Client: How does a binder grip a site where oily leucine, proline and phenylalanine side chains lie among lysines and other polar groups that prefer water? My target is an antirestriction protein from Pseudomonadota, and my design is an 82-residue minibinder.

Target sequence: MASITATLVPEHQRLLITPKLFKQYFPFKIEPVVYYFARHLCKDYHGAYWHFYTLSNGGFYIAPDSAEPFSFISENGHEGQVSADAFGLVVSLYAYSHLSFSDNPELSKLCSAHYHALREFALEHGEAMAISRAID

Starting binder: GPLAELLAIFEPYVKKARSPDIEDLEEAVAAAKKAIAFLKNIPKEHPDFYEKNRDDVLFLIEFAEDFLAETERRLREAKARQ

Predicted structure:
Amino acid sequence: MASITATLVPEHQRLLITPKLFKQYFPFKIEPVVYYFARHLCKDYHGAYWHFYTLSNGGFYIAPDSAEPFSFISENGHEGQVSADAFGLVVSLYAYSHLSFSDNPELSKLCSAHYHALREFALEHGEAMAISRAID
Amino acid sequence: GPLAELLAIFEPYVKKARSPDIEDLEEAVAAAKKAIAFLKNIPKEHPDFYEKNRDDVLFLIEFAEDFLAETERRLREAKARQ
């Protein structure tokens, strides 16, 4: 049984990796929608440097570079506190879910596939319960 | 190396392509054009890198051209609002 692993994308590889995964949709759709949900779910969020992660199952997510936890209110009203890594998982899942309903079928298909791959990783995460509540 | 040079040309301006500000959008357009020119010159200026990374360079040209097209569309829309 093999667990899903996350690998940090070095900054110099971002322009090689993100177009391969998402074509032009990463800078114009995915990244901005992630940041929208970061602001929407966490009123204290005022911007951050974000790390990019590839997953061994083909998934991908981004997360803020912060040692401090994030306090959030999910769309269904649940309040919680999670690490920056788990917060990144949550907002990345929100972004993929939102964009999977895009009228653009290529974008919808990409984000649906990435939602499911990231969801599998989230189930193995140490904060899986908090993540599950946030995305329910 | 060539990737570091590409990043210096392009990455600082990616966020500006999402800006509503005409000046920011013009800067992003200029950066995208520089990135395309740099990438198209790689076979001549960095032949060993190109030999090892041909498919990636060709893919990045396509990406940068698509990025430019979208940024130019946003610039036209921003100008139409003024």
């Amino acid at each position: 049984m093999a667990s899903i692993t996350a690998t940090l994308v070095p900054e110099h590889q971002r322009l090689l990796i993100t177009p391969k995964l998402f074509k032009q949709y990463f800078p114009f759709k995915i990244e901005p929608v992630v940041y929208y949900f970061a602001r929407h779910l966490c009123k204290d969020y005022h911007g951050a440097y974000w790390h990019f992660y590839t997953l061994s199952n083909g998934g991908f997510y981004i997360a803020p570079d912060s040692a401090e936890p994030f306090s959030f209110i999910s769309e269904n009203g649940h309040e919680g506190q999670v690490s920056a890594d788990a917060f990144g998982l949550v907002v990345s899942l929100y972004a993929y879910s939102h964009l999977s309903f895009s009228d653009n079928p290529e974008l919808s298909k990409l984000c649906s596939a990435h939602y499911h791959a990231l969801r599998e990783f989230a189930l193995e995460h140490g904060e899986a319960m908090a993540i599950s509540r946030a995305i329910d | 190396g060539p990737l570091a040079e590409l990043l210096a040309i392009f990455e600082p301006y990616v966020k500006k392509a999402r800006s509503p500000d005409i000046e920011d959008l013009e800067e992003a357009v200029a950066a995208a054009k520089k990135a395309i020119a740099f990438l198209k010159n790689i076979p001549k200026e960095h032949p060993d890198f190109y030999e090892k990374n041909r498919d990636d360079v060709l893919f990045l040209i396509e990406f940068a051209e698509d990025f430019l097209a979208e940024t130019e569309r946003r610039l036209r829309e921003a100008k139409a609002r003024q």

Consultant: It has to cover the nonpolar surface without stranding charges away from water. The structures and outcomes I describe are computed predictions, plausible but unconfirmed by measurement.

On binder helix 1, L7 rests against target H12 and L15, F10 against target L15, and A17 against target F28, while R18 reaches target P27, E31 and P32. On binder helix 3, D56, F59, L60 and F63 cover target L16, P19, K20, K23 and Q24. Farther along, binder F67, E70 and R74 gather around target F28.

Client: With that design as the parent, what does R74K do?

Consultant: The mutant is predicted to bind more weakly. Arginine lies against target F28, whereas the lysine version cannot be placed reliably. Both are positive, so arginine's reach or flat guanidinium group may be what suits the ring.

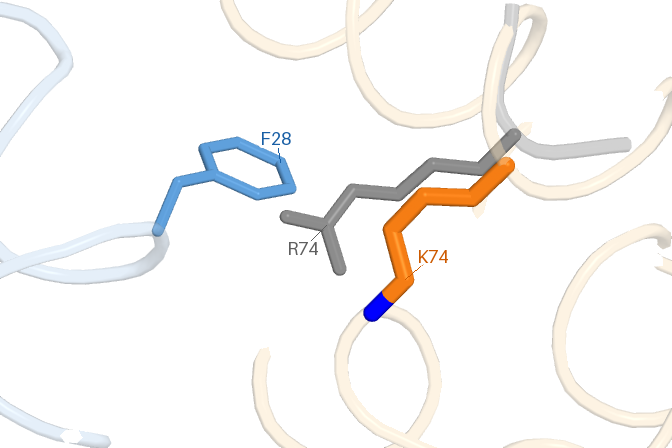
R74K is shown beside target F28, with the old side chain gray, the new one orange and target residues blue. Each close-up shows one of several predicted models, with close polar atoms joined by dashes; the discussion ignores those that don't recur across predictions.

Client: And R74L?

Consultant: It also scores below the parent, and its position on the target is uncertain. Leucine is nonpolar but short, which suggests that greasiness alone cannot replace arginine against target F28.

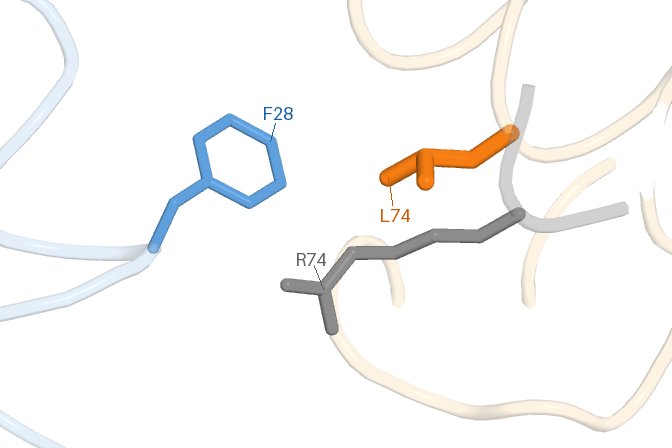
R74L is shown beside target F28.

Client: What about F10D, on helix 1?

Consultant: Computed binding goes down. Phenylalanine covers target L15, and no dependable arrangement emerges with aspartate. A short, charged group is probably a poor partner for that hydrocarbon side chain.

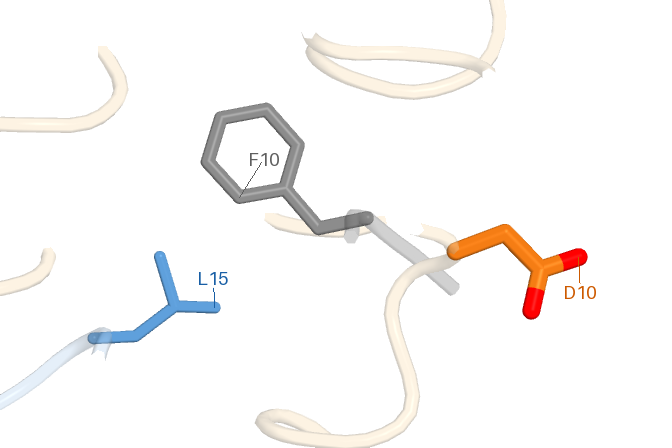
F10D is laid onto the parent's pose near target L15.

Client: How does F10Y compare?

Consultant: It is predicted to be harmless, scoring about level with the parent. Tyrosine keeps the contact with target L15, and binder L7 picks up target E11. The hydroxyl seems to add little, and F10 stays.

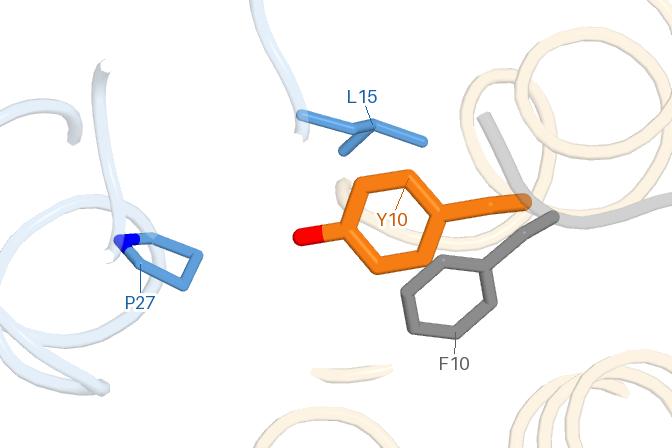
F10Y appears with target L15 and P27.

Client: What happens with F10W+R18V?

Consultant: This mutant is predicted to bind more tightly and becomes the parent. Tryptophan still meets target L15. Binder position 18 gives up a hydrogen bond to the target P27 backbone and a salt bridge with target E31, but valine keeps target P32 and adds F28. Elsewhere, binder L7 gains target E11, and binder K15 gains target Y35. Nonpolar packing may outweigh the lost polar bonds, though neither substitution can take the credit alone.

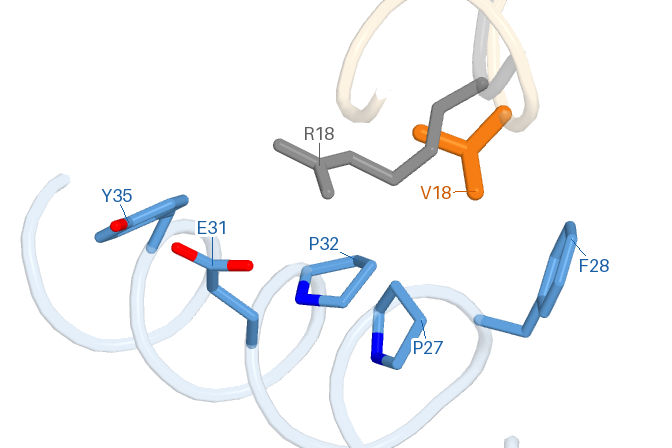
R18V appears with target P27, F28, E31, P32 and Y35.

Client: On that parent, what does E70D do?

Consultant: It scores far below the parent. Glutamate leans on target F28, and the aspartate mutant has no trustworthy placement. Since the charge is unchanged, glutamate's extra methylene may supply the reach needed to meet the ring.

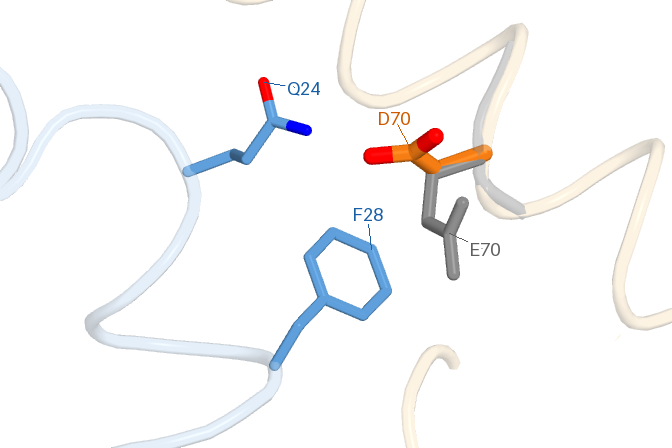
E70D is overlaid on the parent's pose near target Q24 and F28.

Client: And V14W+V18F?

Consultant: Computed binding drops sharply. Binder V14 only grazes target L15 and P27, while V18 nestles against target F28 and P32. Two large rings might crowd this face of helix 1, but the mutant's geometry is uncertain, and the pair does not separate their effects.

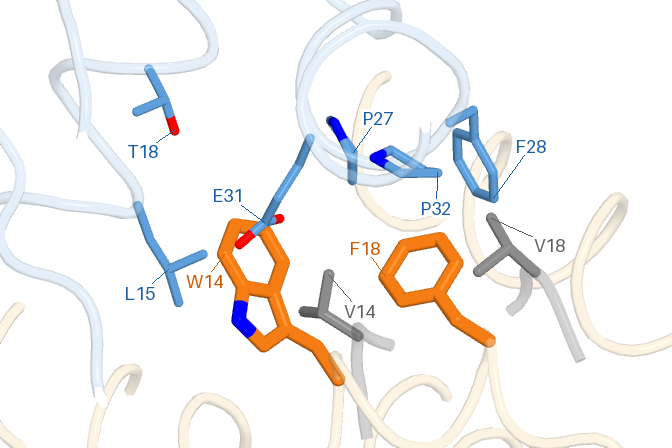
V14W+V18F appears with target L15, T18, P27, F28, E31 and P32.

Client: What about F59M, on helix 3?

Consultant: The score is essentially unchanged, and the parent keeps F59. Methionine covers target P19 and K20 as phenylalanine does, so a ring seems optional here. Binder L7, K15 and V18 lose their respective contacts with target E11, Y35 and P32 at no evident cost.

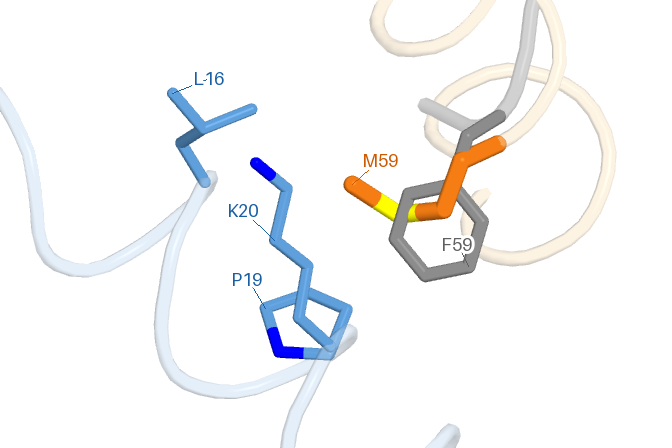
F59M is drawn with target L16, P19 and K20.

Client: How does W10L fare?

Consultant: It is inferior by the score, so W10 stays. Tryptophan sits against target L15, which the smaller leucine hardly reaches, a plausible cause. Binder D66 gains target Q24, but the same helix 1 contacts disappear as with F59M.

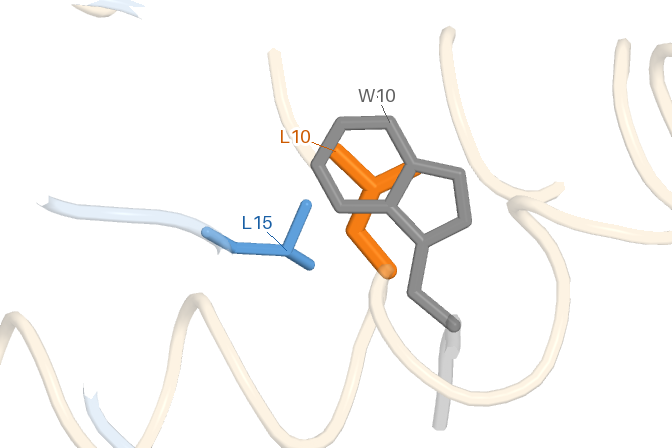
W10L is drawn with target L15.

Client: And F63Y?

Consultant: Computed binding holds about steady. Either ring lies across target P19, K23 and Q24. These partly polar surroundings seem to accept a hydroxyl without rewarding it, and F63 is retained.

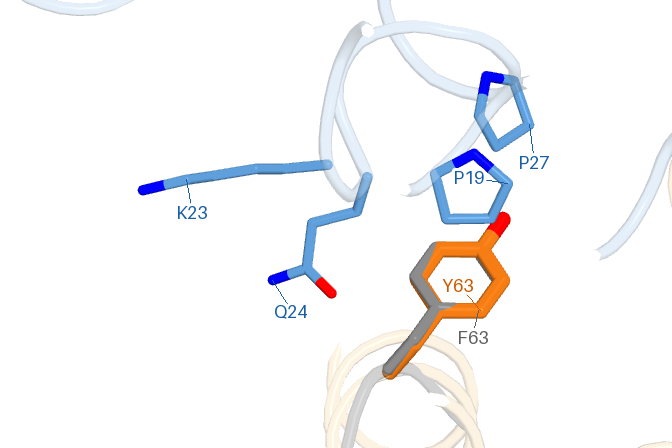
F63Y is shown with target P19, K23, Q24 and P27.

Client: What does V18L do?

Consultant: It is predicted to be very harmful. Valine fits against target F28 and P32, while the leucine mutant cannot be positioned with confidence. Leucine is longer and branches farther from the backbone, so shape may matter more than oiliness here.

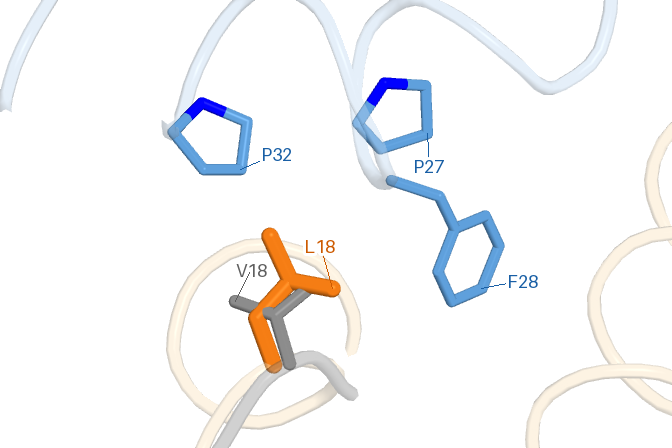
V18L is laid onto the parent's pose near target P27, F28 and P32.

Client: What about F67M?

Consultant: The mutant is predicted to bind far more weakly. Phenylalanine contacts target P27 and F28, and methionine leaves the complex ill defined. Aromatic faces pair well with proline and with other aromatic rings, which a flexible chain may fail to imitate.

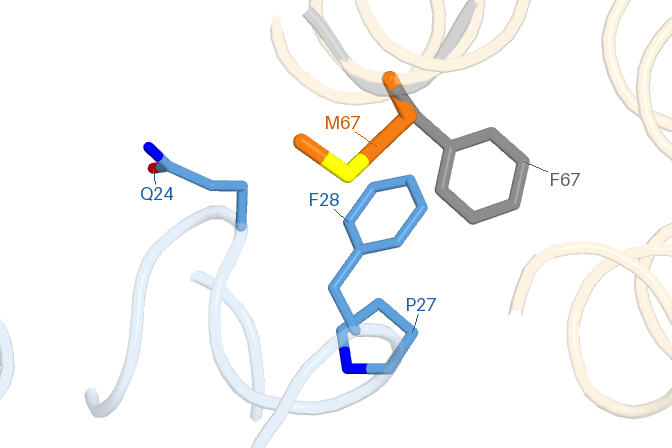
F67M appears with target Q24, P27 and F28.

Client: And V18F by itself?

Consultant: It scores far below the parent. No reliable arrangement replaces valine's fit against target F28 and P32, perhaps because the rigid ring is too bulky. V18F is thus enough for a large predicted loss, and the effect of V14W alone remains unknown.

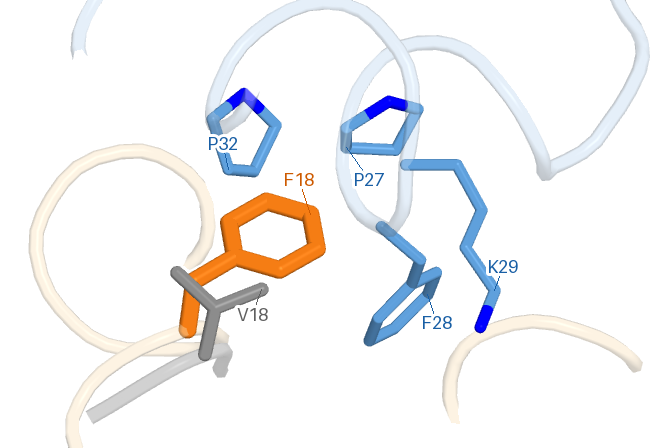
V18F is overlaid on the parent's pose near target P27, F28, K29 and P32.

Client: How about L6W, near the start of helix 1?

Consultant: Computed binding falls steeply. Leucine only brushes target L15, and the tryptophan mutant's placement is unclear. So marginal a contact does not explain the loss.

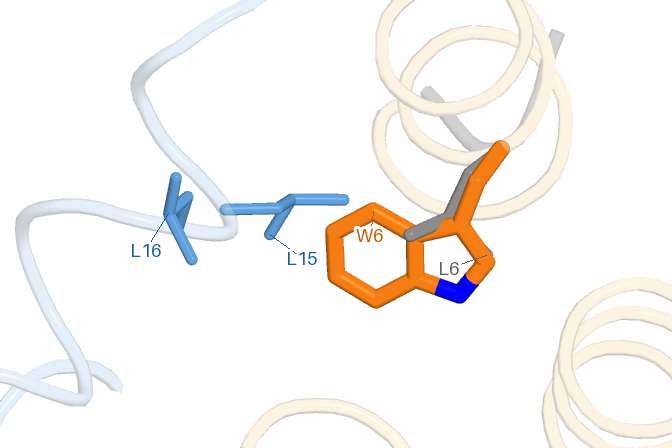
L6W is laid onto the parent's pose near target L15 and L16.

Client: What does E70W give?

Consultant: A mutant that is far inferior by the score. Glutamate's contact with target F28 gives way to an uncertain complex. Taken with E70D, this suggests that the position suits a slender side chain of sufficient length.

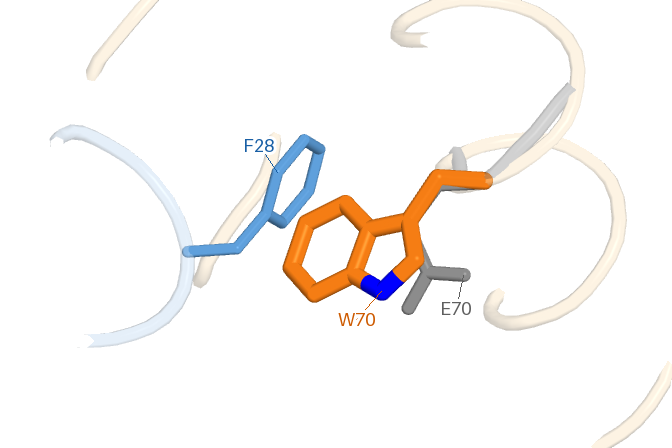
E70W is overlaid on the parent's pose beside target F28.

Client: And E11K+F59G?

Consultant: Together they are predicted to be very harmful. Binder E11 skims target L15 and binder F59 covers target P19 and K20, but the mutant's contacts cannot be trusted. Glycine removes that cover and tends to loosen helices, while lysine reverses a charge. Either could contribute.

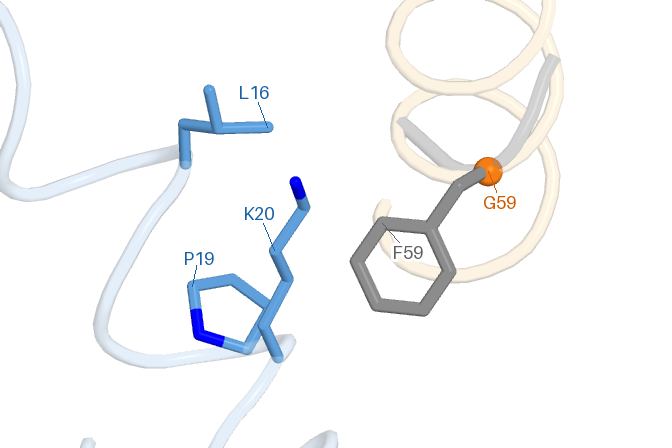
F59G is laid onto the parent's pose near target L16, P19 and K20.

Client: What happens with L60Y?

Consultant: Computed binding goes up, and this mutant becomes the parent. Leucine touches only target L16. Tyrosine keeps that contact, extends to target P19 and K20, and hydrogen-bonds to the L16 backbone, so it probably satisfies both the nonpolar and polar parts of this patch.

Helix 1 contacts change too. Binder L7 gains target L16, and binder E11 and V14 settle against target L15, while the contacts with target E11, Y35 and P32 are lost.

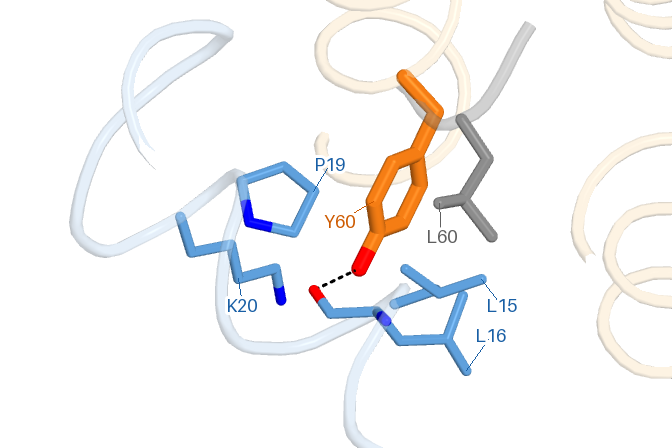
L60Y is shown with target L15, L16, P19 and K20.

Client: With Y60 in place, what does W10L do?

Consultant: It scores far above the parent and is carried forward. In the Y60 parent, tryptophan makes only glancing contact with target L15. Leucine now sits against that residue, and binder F63 reaches it too. The same substitution is predicted to be harmful alongside L60, so Y60 may alter how the binder seats itself, leaving a space better suited to leucine.

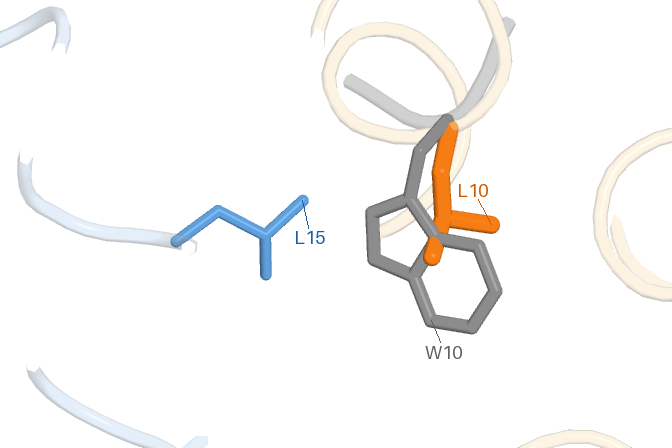
W10L is shown beside target L15.

Client: And V18L on this parent?

Consultant: It is predicted to bind more weakly, so V18 stays. Both side chains touch target F28, and the contacts alone do not explain the difference. Valine does score above leucine in both backgrounds, consistent with a preference for its compact shape.

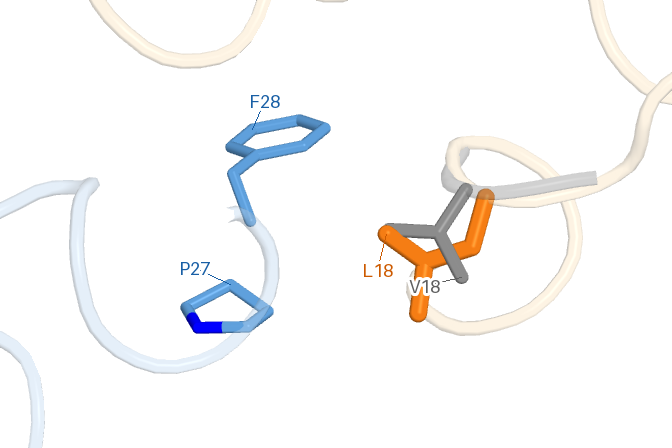
V18L is drawn with target P27 and F28.

Client: Which design ranks highest overall?

Consultant: The one carrying F10L+R18V+L60Y relative to the start. It scores far above the starting design, and its interface is predicted with confidence.

Its sequence: GPLAELLAILEPYVKKAVSPDIEDLEEAVAAAKKAIAFLKNIPKEHPDFYEKNRDDVLFYIEFAEDFLAETERRLREAKARQ

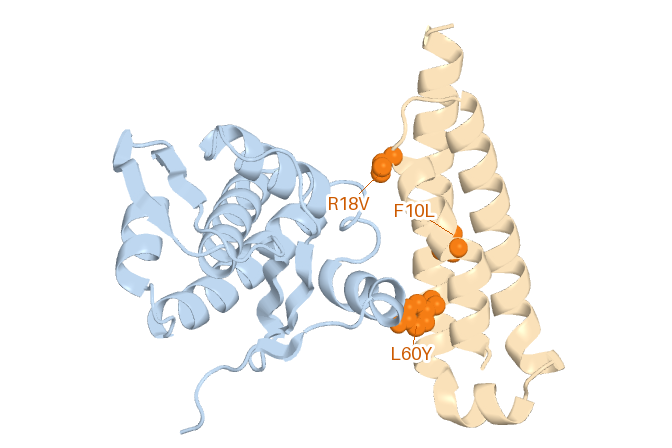
The whole final complex shows the target in pale blue and the binder in pale orange, with side chains that differ from the start as orange spheres.

Client: So what does this target want from a binder?

Consultant: The predictions favor well-fitted nonpolar contacts from two helices. On helix 1, binder L7, L10, E11 and V14 surround target L15, while A17 and a compact V18 meet target F28. Leucine at position 10 beats tryptophan only in the Y60 background, so those positions are best judged together.

On helix 3, they favor tyrosine at 60, to span target L16, P19 and K20 and bond to the backbone. Binder position 59 accepts phenylalanine or methionine, and 63 accepts phenylalanine or tyrosine. Around target F28, they prefer the binder's aromatic F67 and its long E70 and R74. In the final model, binder D56 and E62 also form salt bridges with target K20 and K23, respectively, though no mutant tests them.

They disfavor aspartate at binder position 10, tryptophan at 6, leucine or phenylalanine at 18, and the E11K+F59G pair. The neighborhood of target F28 calls for particular care, because even swaps as mild as E70D, R74K and V18L lower computed binding there.